The site on this target, a histidine kinase/HSP90-like ATPase domain-containing protein from Flavobacteriales, posed a problem of mixed chemistry. A strand offered backbone hydrogen bonds, the helices around it offered greasy side chains, and serines, histidines and charged groups lay among them. A binder had to cover the hydrophobic surface without leaving polar groups cut off from both water and partners.

Target sequence: MNETINTVAQKVQALFKETHDGLVTNENRKILVSHNGTFSQELVGSLSNGVEKLLVSKGDKRIVIKRMFSILLEGLQNIRLHGQHDQNGEQLAFLVIAADDDSYKVHMANMVENSEVDKIQSYLDDLNSQEEDVLKEKYLTVLSNEFMSSKGGAGLGLITTRMKSGPLGCHFSELNEHQSLFVLEVTLPRIKR

Starting minibinder, 63 residues: MIEVLEYSDDRLIFLYDGEEYTAKAQMIEKVDSSGSRYLVLLAPGENKNGEKVELLVIYEIKR

Predicted structure:
């Protein structure tokens, strides 16, 4: 009668819907971009360019458009380089962008190992507690170290996003015994005057 | 939710929050290096009541 089997993909899809529905509970907030799936290098490029054109059409100031472009490139590249794969080899993720008059809300999700959850949370808590000049120093330190290392720049992307948008939200949802969905929640203020 | 219902060379029909919209624009399919086919379209949509939306539609084309 009832199917109780939920694949990782089905759970990610449900969390995608929850994210979408949560963002539009405010009648003034409209969904502008919505994608659940995988993100190829080519899709990231097309998507980022498309969002840039969309913000131009909405009349945002150039600095807002540049910040949005940076947030998307860094966040989607983080998904591609560091997102975990499901049992079928799929790097499941999602992106939702919503807007009201005051801000853009950007939610980006990728899979992580359960063992990484506390580390990611602590890193974001640290970034959120720091002043801009400390963030600049962290950026330069991490950049110097990662130039000498083959490990990716996931930390650089989060520092950059924090600096351009302000404090970062996040939450984690368990997908199975080994993996969770990490959702990064970015609020980018708009400048209209 | 944004759900593509159908498209042709010059139009897209999609659901946006349960309402049907039509966007008149050139549909250009793209193919990535893995062979996946998709659309990325800045869609100026209009429903039957003349209400307008403007959003980016992303659609992975499956067989």
């Amino acid at each position: 009668m009832n199917e109780t089997i939920n694949t990782v993909a089905q759970k990610v899809q449900a969390l995608f819907k929850e994210t979408h529905d949560g963002l539009v509970t405010n009648e003034n907030r409209k969904i502008l971009v919505s994608h659940n799936g995988t993100f190829s290098q080519e899709l990231v490029g097309s998507l980022s360019n498309g969002v840039e054109k969309l913000l131009v059409s909405k009349g945002d100031k150039r600095i807002v458009i540049k910040r949005m472009f940076s947030i998307l490139l860094e966040g989607l590249q983080n998904i591609r380089l560091h997102g975990q794969h499901d049992q079928n080899g799929e790097q499941l993720a999602f992106l939702v962008i919503a807007a009201d008059d005051d801000s853009y809300k950007v939610h980006m999700a990728n899979m992580v190992e359960n063992s990484e959850v506390d580390k990611i949370q602590s890193y974001l808590d640290d970034l959120n507690s720091q002043e801009e000049d400390v963030l600049k120093e962290k950026y330069l330190t991490v950049l110097s170290n990662e130039f000498m290392s083959s490990k990716g720049g996931a930390g650089l992307g989060l520092i950059t996003t924090r600096m351009k948008s302000g404090p970062l939200g996040c939450h984690f949802s368990e997908l199975n015994e080994h993996q969770s969905l990490f959702v990064l929640e970015v609020t980018l203020p708009r400048i209209k005057r | 939710m944004i759900e593509v219902l159908e498209y042709s060379d010059d139009r897209l029909i999609f659901l946006y929050d349960g309402e049907e919209y039509t966007a008149k624009a050139q549909m250009i399919e793209k193919v990535d290096s893995s062979g996946s086919r998709y659309l990325v379209l800045l869609a100026p949509g209009e429903n039957k009541n003349g209400e307008k939306v403007e959003l980016l539609v992303i659609y992975e084309i499956k067989r």

All structures and all shifts in binding described here were computed, and none was checked by experiment. Each round made swaps in the template, meaning the best design up to that point.

## Round 1

Three swaps went in together: Ser33 to Asn, Glu54 to Asp and Leu56 to Ala. Predicted affinity fell sharply.

In the template, Leu56 on binder strand 6 paired its backbone with target Leu32 and laid its side chain against target Val33 and Gly50. Binder Glu54 rested on target Leu54 and hydrogen-bonded to target Ser57, while binder Ser33 bonded to target Glu42. The variant could not be placed reliably. Shortening two side chains on strand 6 plausibly cost both packing and reach, but no swap could be singled out.

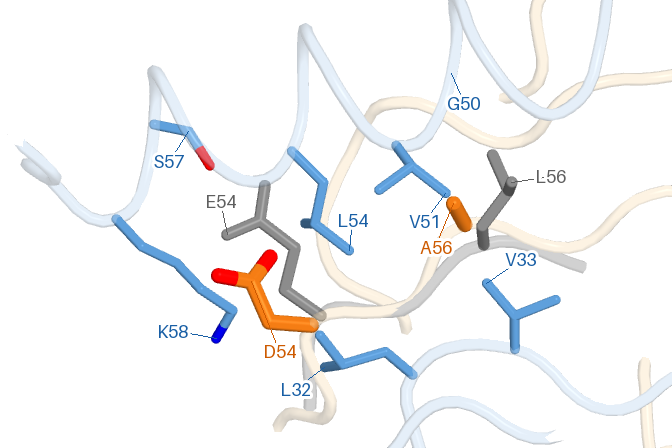
Leu56 to Ala and Glu54 to Asp, with old side chains gray, new ones orange, and target residues including Val33, Gly50, Leu54 and Ser57 blue. Here and below, any dashes link polar atoms that lie close in one sampled model; a bond that most other predictions lack is treated as absent in the text.

## Round 2

With Tyr16 to Phe, Lys30 to Asp and Tyr38 to Glu, the design underperformed badly in silico.

Binder Tyr16 had packed against target Ile31 and hydrogen-bonded to its backbone. Binder Lys30 had bonded to target Ser46, and binder Tyr38 had covered target Leu43. No dependable pose emerged. Phenylalanine lacks the hydroxyl for the first bond, and two new carboxylates near target Glu42 may have added repulsion.

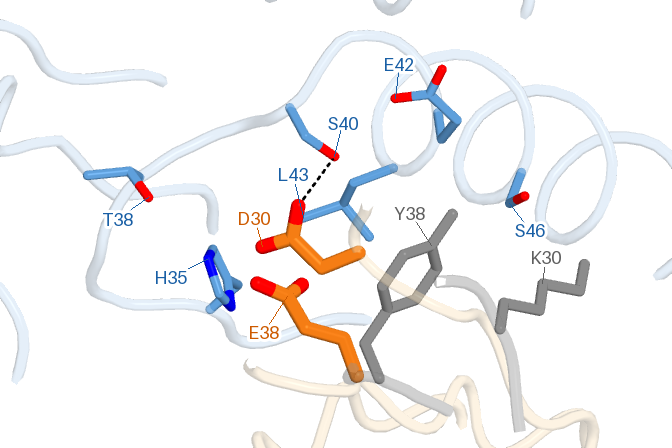
Tyr38 to Glu and Lys30 to Asp, with target His35, Glu42, Leu43 and Ser46.

## Round 3

Lys30 to Ala, Ile58 to Val and Lys62 to Pro were together predicted to be harmless but no better, so the starting design remained the template.

Binder Ala30 gave up the bond to target Ser46. Binder Val58 kept target His35 but lost target Leu47, and binder loop position 62 made no lasting contact either way. Elsewhere, binder Leu56 gained target Val51, and binder Ser33 lost a bond to target Glu42. The lysine's hydrogen bond seemed dispensable, although offsetting effects were possible.

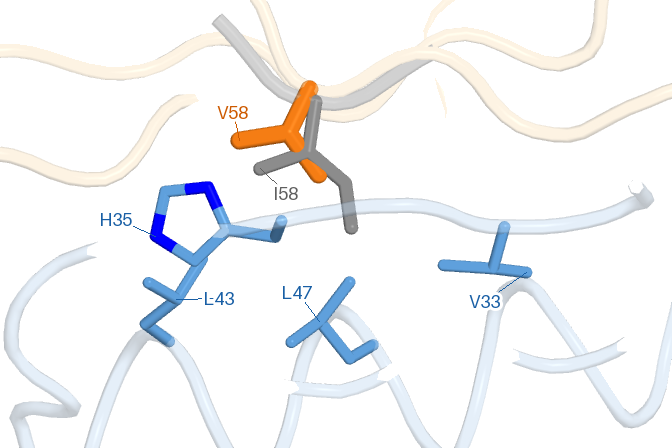
Ile58 to Val among target Val33, His35, Leu43 and Leu47.

## Round 4

A single swap, Asp17 to Met, was predicted to be harmful.

This binder loop aspartate had only grazed target His20, and the methionine variant had no trustworthy pose. So faint a contact did not explain the loss. A polar, acidic side chain may simply have suited this edge of the interface better than a greasy one.

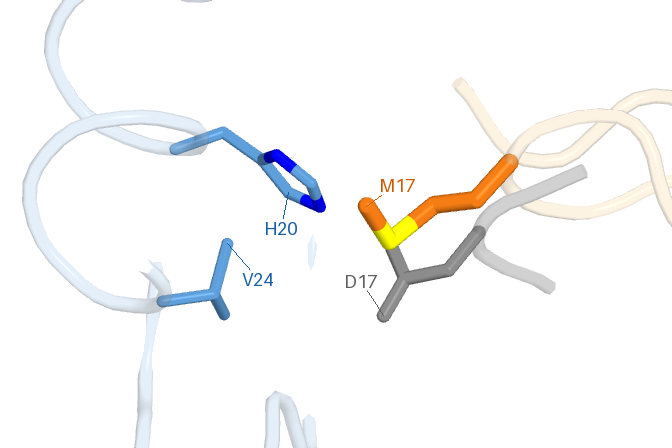
Asp17 to Met beside target His20 and Val24.

## Round 5

Tyr16 to Asn, Leu56 to Gln and Ile58 to Val brought a steep fall in predicted affinity.

The original residues had touched target Ile31, Val33, His35, Leu47 and Gly50, bridging strand and helix. The variant's placement was uncertain. Since binder Val58 had been tolerated in round 3, suspicion fell on the two amides, which replaced an aromatic ring and a leucine against largely nonpolar surface.

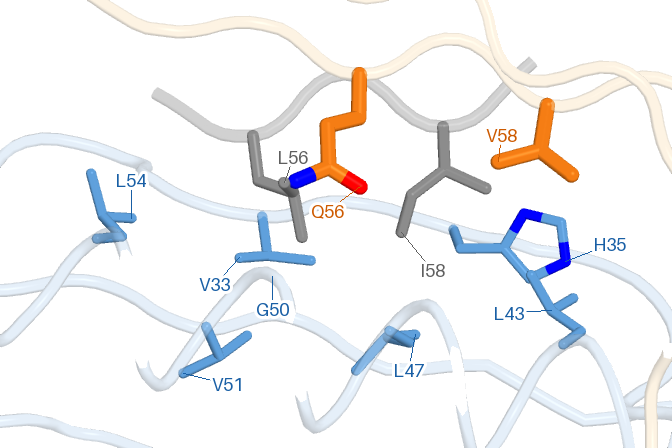
Leu56 to Gln and Ile58 to Val, laid onto the template's pose, with target Val33, His35, Leu47 and Gly50.

## Round 6

The pair Leu42 to Val and Leu55 to Tyr underperformed in silico by a wide margin.

Leu42 on binder strand 5 had leaned on Lys53 and Leu54 of the target helix, and binder Leu55 on target Leu32. With no reliable model of the new complex, the cause stayed open: valine may have been too short, tyrosine too bulky, or both.

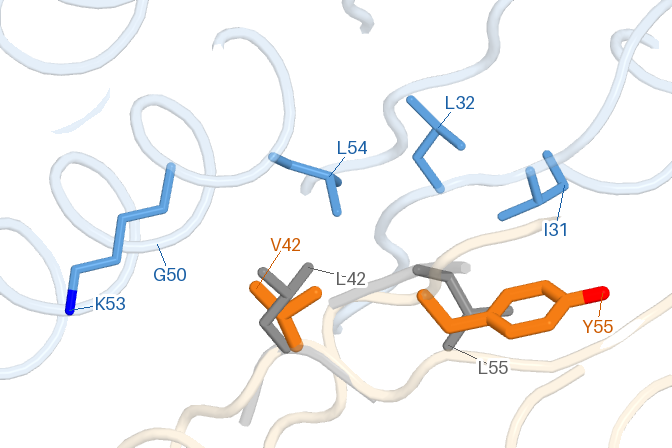
Leu55 to Tyr and Leu42 to Val, with target Ile31, Leu32, Lys53 and Leu54.

## Round 7

Lys30 to Leu was combined with Leu56 to Thr, and the result was predicted to be very harmful.

No convincing pose was found. Losing binder Lys30's bond to target Ser46 had been tolerated in round 3, which pointed tentatively to position 56. Threonine is shorter and more polar than leucine and probably filled the space by target Val33 and Gly50 poorly, though a penalty from binder Leu30 could not be excluded.

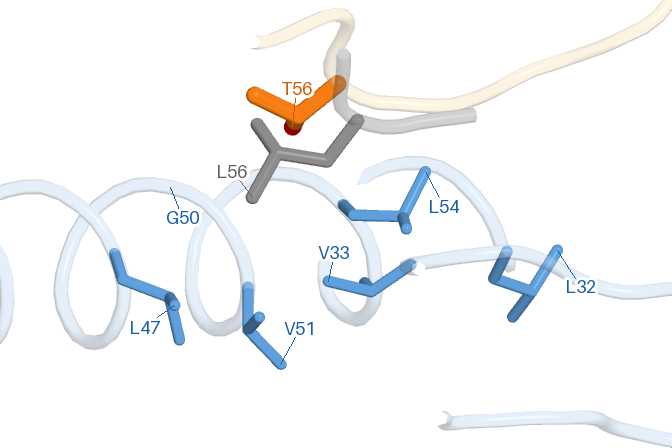
Leu56 to Thr, superimposed on the template's pose, with target Leu32, Val33, Leu47 and Gly50.

## Round 8

After Met1 to Leu, Ile2 to Phe and Ile58 to Tyr, predicted affinity fell a long way.

Binder Met1 had lain against target Phe16 and His20, with a backbone bond to the latter. Binder Ile2 had only brushed the target strand, and binder Ile58 had sat against target His35 and Leu47. The variant could not be positioned with confidence. Either new ring might have crowded the interface, and leucine might have fitted less well than flexible methionine.

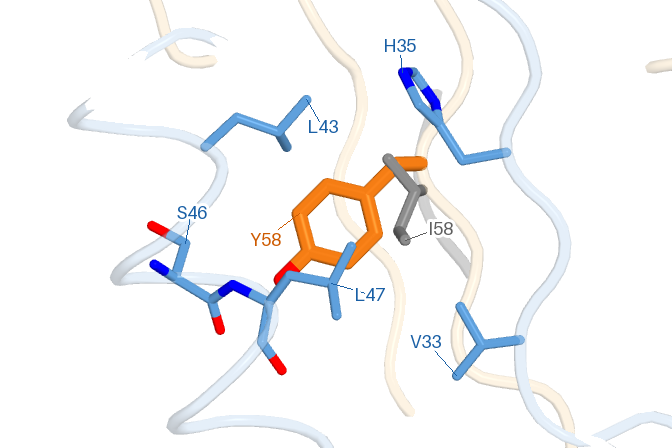
Ile58 to Tyr, with target Val33, His35, Leu43 and Leu47.

## Round 9

Glu54 to Ala, made alone, underperformed severely in silico.

Alanine removed both the methylene chain that had rested on target Leu54 and the carboxylate that had bonded to target Ser57, and no credible pose remained. This swap isolated binder Glu54 as important to the predicted complex, without showing which part of the side chain mattered more.

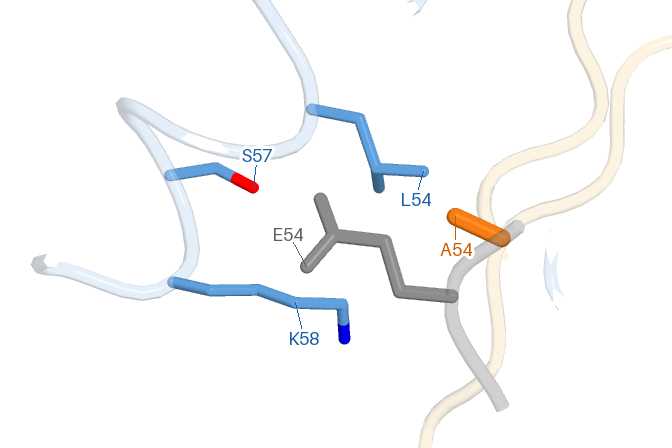
Glu54 to Ala, laid onto the template's pose, with target Leu54, Ser57 and Lys58.

## Round 10

Three swaps went in together: Glu29 to Ser, Asp32 to Lys and Leu55 to Ile. Predicted affinity rose, and this design became the template.

On binder strand 4, Ser29 formed a hydrogen bond to target Ser46, where the glutamate had held no stable contact. Binder Asp32 had bonded to target Ser40 but sat close to the like charge of target Glu42. Lysine removed that repulsion and made backbone bonds to both. Binder Ile55 stayed on target Leu32. Meanwhile, binder Ser33 lost a bond to target Glu42, and binder Tyr38 left target Leu43. Charge relief was a plausible explanation, but the swaps were not tested separately.

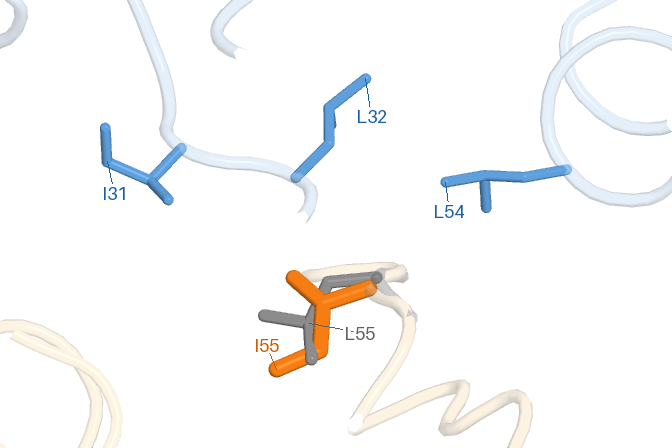
Leu55 to Ile, with target Ile31, Leu32 and Leu54.

## Round 11

Ile58 to Val, now on its own, outperformed the template in silico and was carried forward.

As in round 3, valine kept target His35 and let go of target Leu47. A lost contact did not explain the gain, though a smaller hydrophobic side chain may have let the binder's sheet settle more comfortably. The earlier neutral result had involved other swaps and a different template.

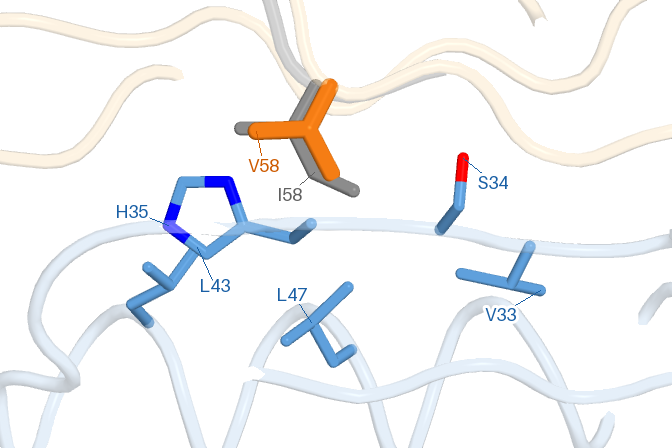
Ile58 to Val, with target Val33, Ser34, His35 and Leu47.

## Round 12

Ser29 to Tyr and Val58 to Ser were jointly predicted to be strongly harmful and were dropped.

Binder Tyr29 traded the bond to target Ser46 for packing on that residue and on target Asn49, plus a bond to the latter. Binder Ser58 hydrogen-bonded to target His35 instead of packing against it. Elsewhere, binder Ile28 lost target Gly50, and binder Ser33 lost its bonds to target Thr38. The ring may have displaced strand 4, or serine may have left nonpolar surface uncovered. The new hydrogen bonds apparently did not compensate.

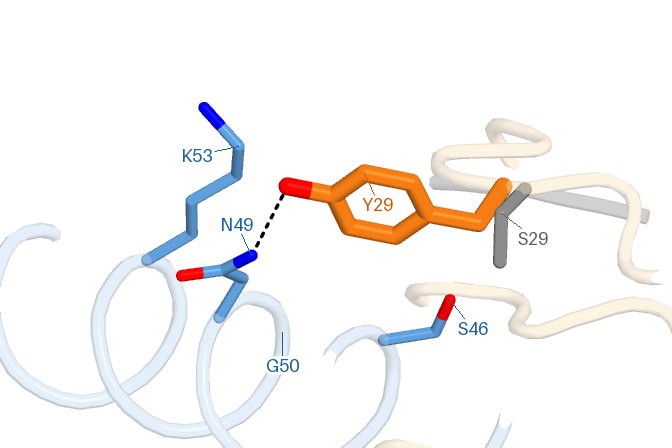
Ser29 to Tyr, with target Ser46, Asn49, Gly50 and Lys53.

## Round 13

Asp17 to Glu and Ser29 to Ala were jointly predicted to be helpful, and both entered the template.

Binder Glu17 packed against and hydrogen-bonded to target His20, which aspartate had scarcely reached. Binder Ala29 lost the bond to target Ser46 and only skimmed it. The longer acid was the likelier contributor, though it was not isolated. Read alongside the methionine of round 4, this suggested that length at position 17 helped when it delivered a polar group.

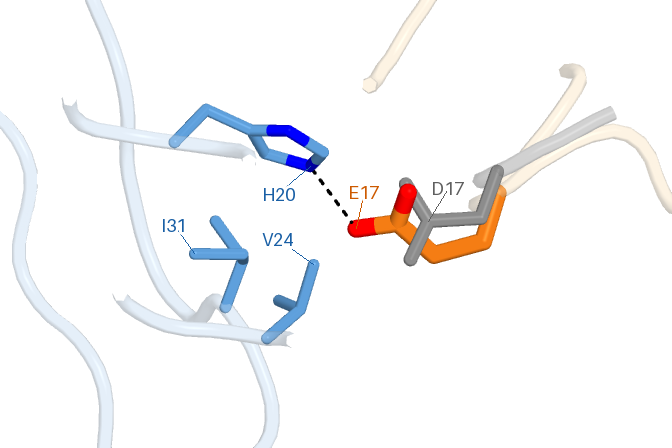
Asp17 to Glu, with target His20, Val24 and Ile31.

## Round 14

With Glu54 to Thr and Ile55 to Tyr, predicted affinity fell far below the template's.

Binder Glu54 had held target Leu54 and Ser57, along with a backbone bond to target Lys58, and binder Ile55 had covered target Leu32. The variant had no reliable pose. Either swap could have been responsible, since both glutamate removal and tyrosine at 55 had appeared in earlier large losses.

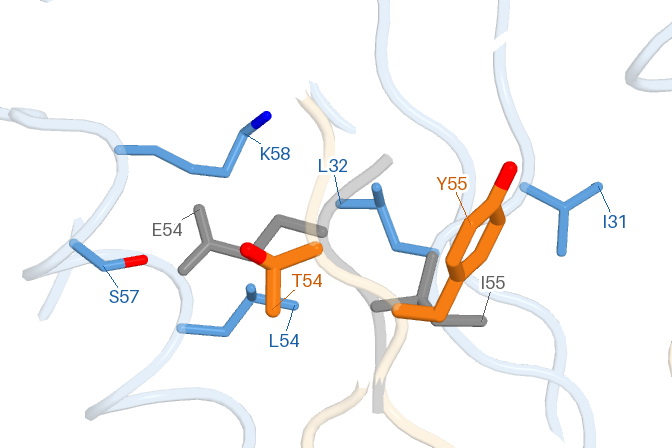
Glu54 to Thr and Ile55 to Tyr, with target Leu32, Leu54, Ser57 and Lys58.

## Round 15

Ser33 to Arg with Glu54 to Gln underperformed heavily in silico, leaving the template unchanged.

Binder Gln54 still lay on target Leu54 but lost the bonds to target Ser57 and Lys58. Binder Arg33 made no persistent contact, whereas serine had bonded to Thr38 and Ser40 in the target loop. Binder Lys32 also lost target Ser40, and binder Ser34 lost target Thr38 and Glu90, although binder Leu56 gained target Val51. Arginine was probably too large for this spot, and an amide seemed a poor substitute for the carboxylate, but their effects could not be separated.

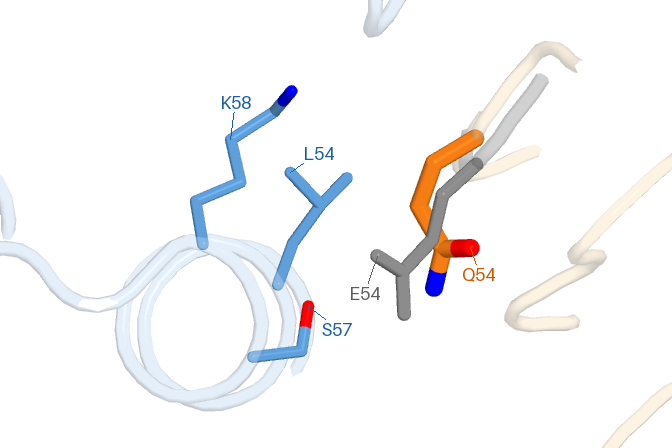
Glu54 to Gln, with target Leu54, Ser57 and Lys58.

## The resulting design

The best design came from round 13. It carried Asp17 to Glu, Glu29 to Ala, Asp32 to Lys, Leu55 to Ile and Ile58 to Val. It far outperformed the start in silico, and its interface was predicted with confidence.

Final sequence: MIEVLEYSDDRLIFLYEGEEYTAKAQMIAKVKSSGSRYLVLLAPGENKNGEKVEILVVYEIKR

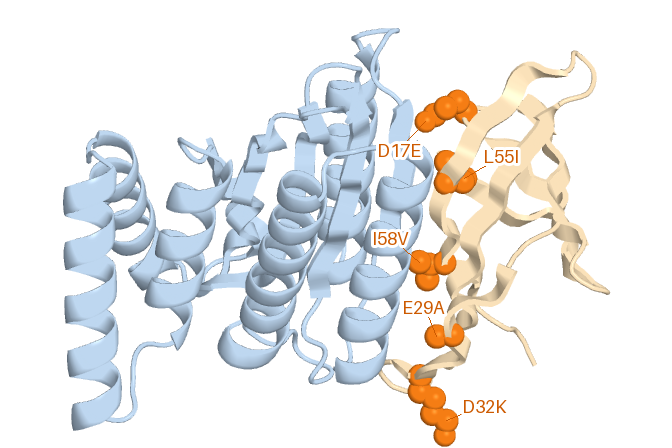
The whole final complex, with the target pale blue, the binder pale orange and side chains that differ from the start as orange spheres.

The predictions favored an interface built on binder strand 6. Glu54 had the clearest support, with both the length to cover target Leu54 and a carboxylate for target Ser57. Binder Leu56 paired with the backbone of target Leu32 and packed against target Val33, Leu47 and Gly50. Beside it, the preferred binder residues were an aliphatic side chain at 55 and a compact valine at 58.

Around that core, the best model kept binder Met1 and Glu17 on target His20, binder Tyr16 on target Ile31, and binder Val40 and Leu42 on the target helix. On binder strand 4, the predictions favored a small residue at 29, lysine over an acid at 32 near target Glu42, and serine at 33 against the target loop.

The predictions argued most directly against removing binder Glu54 or placing methionine at 17. On the weaker evidence of combined swaps, they also disfavored small or polar residues at binder position 56, tyrosine at 29, 55 or 58, serine at 58, larger side chains at 33, and added acids facing target Glu42.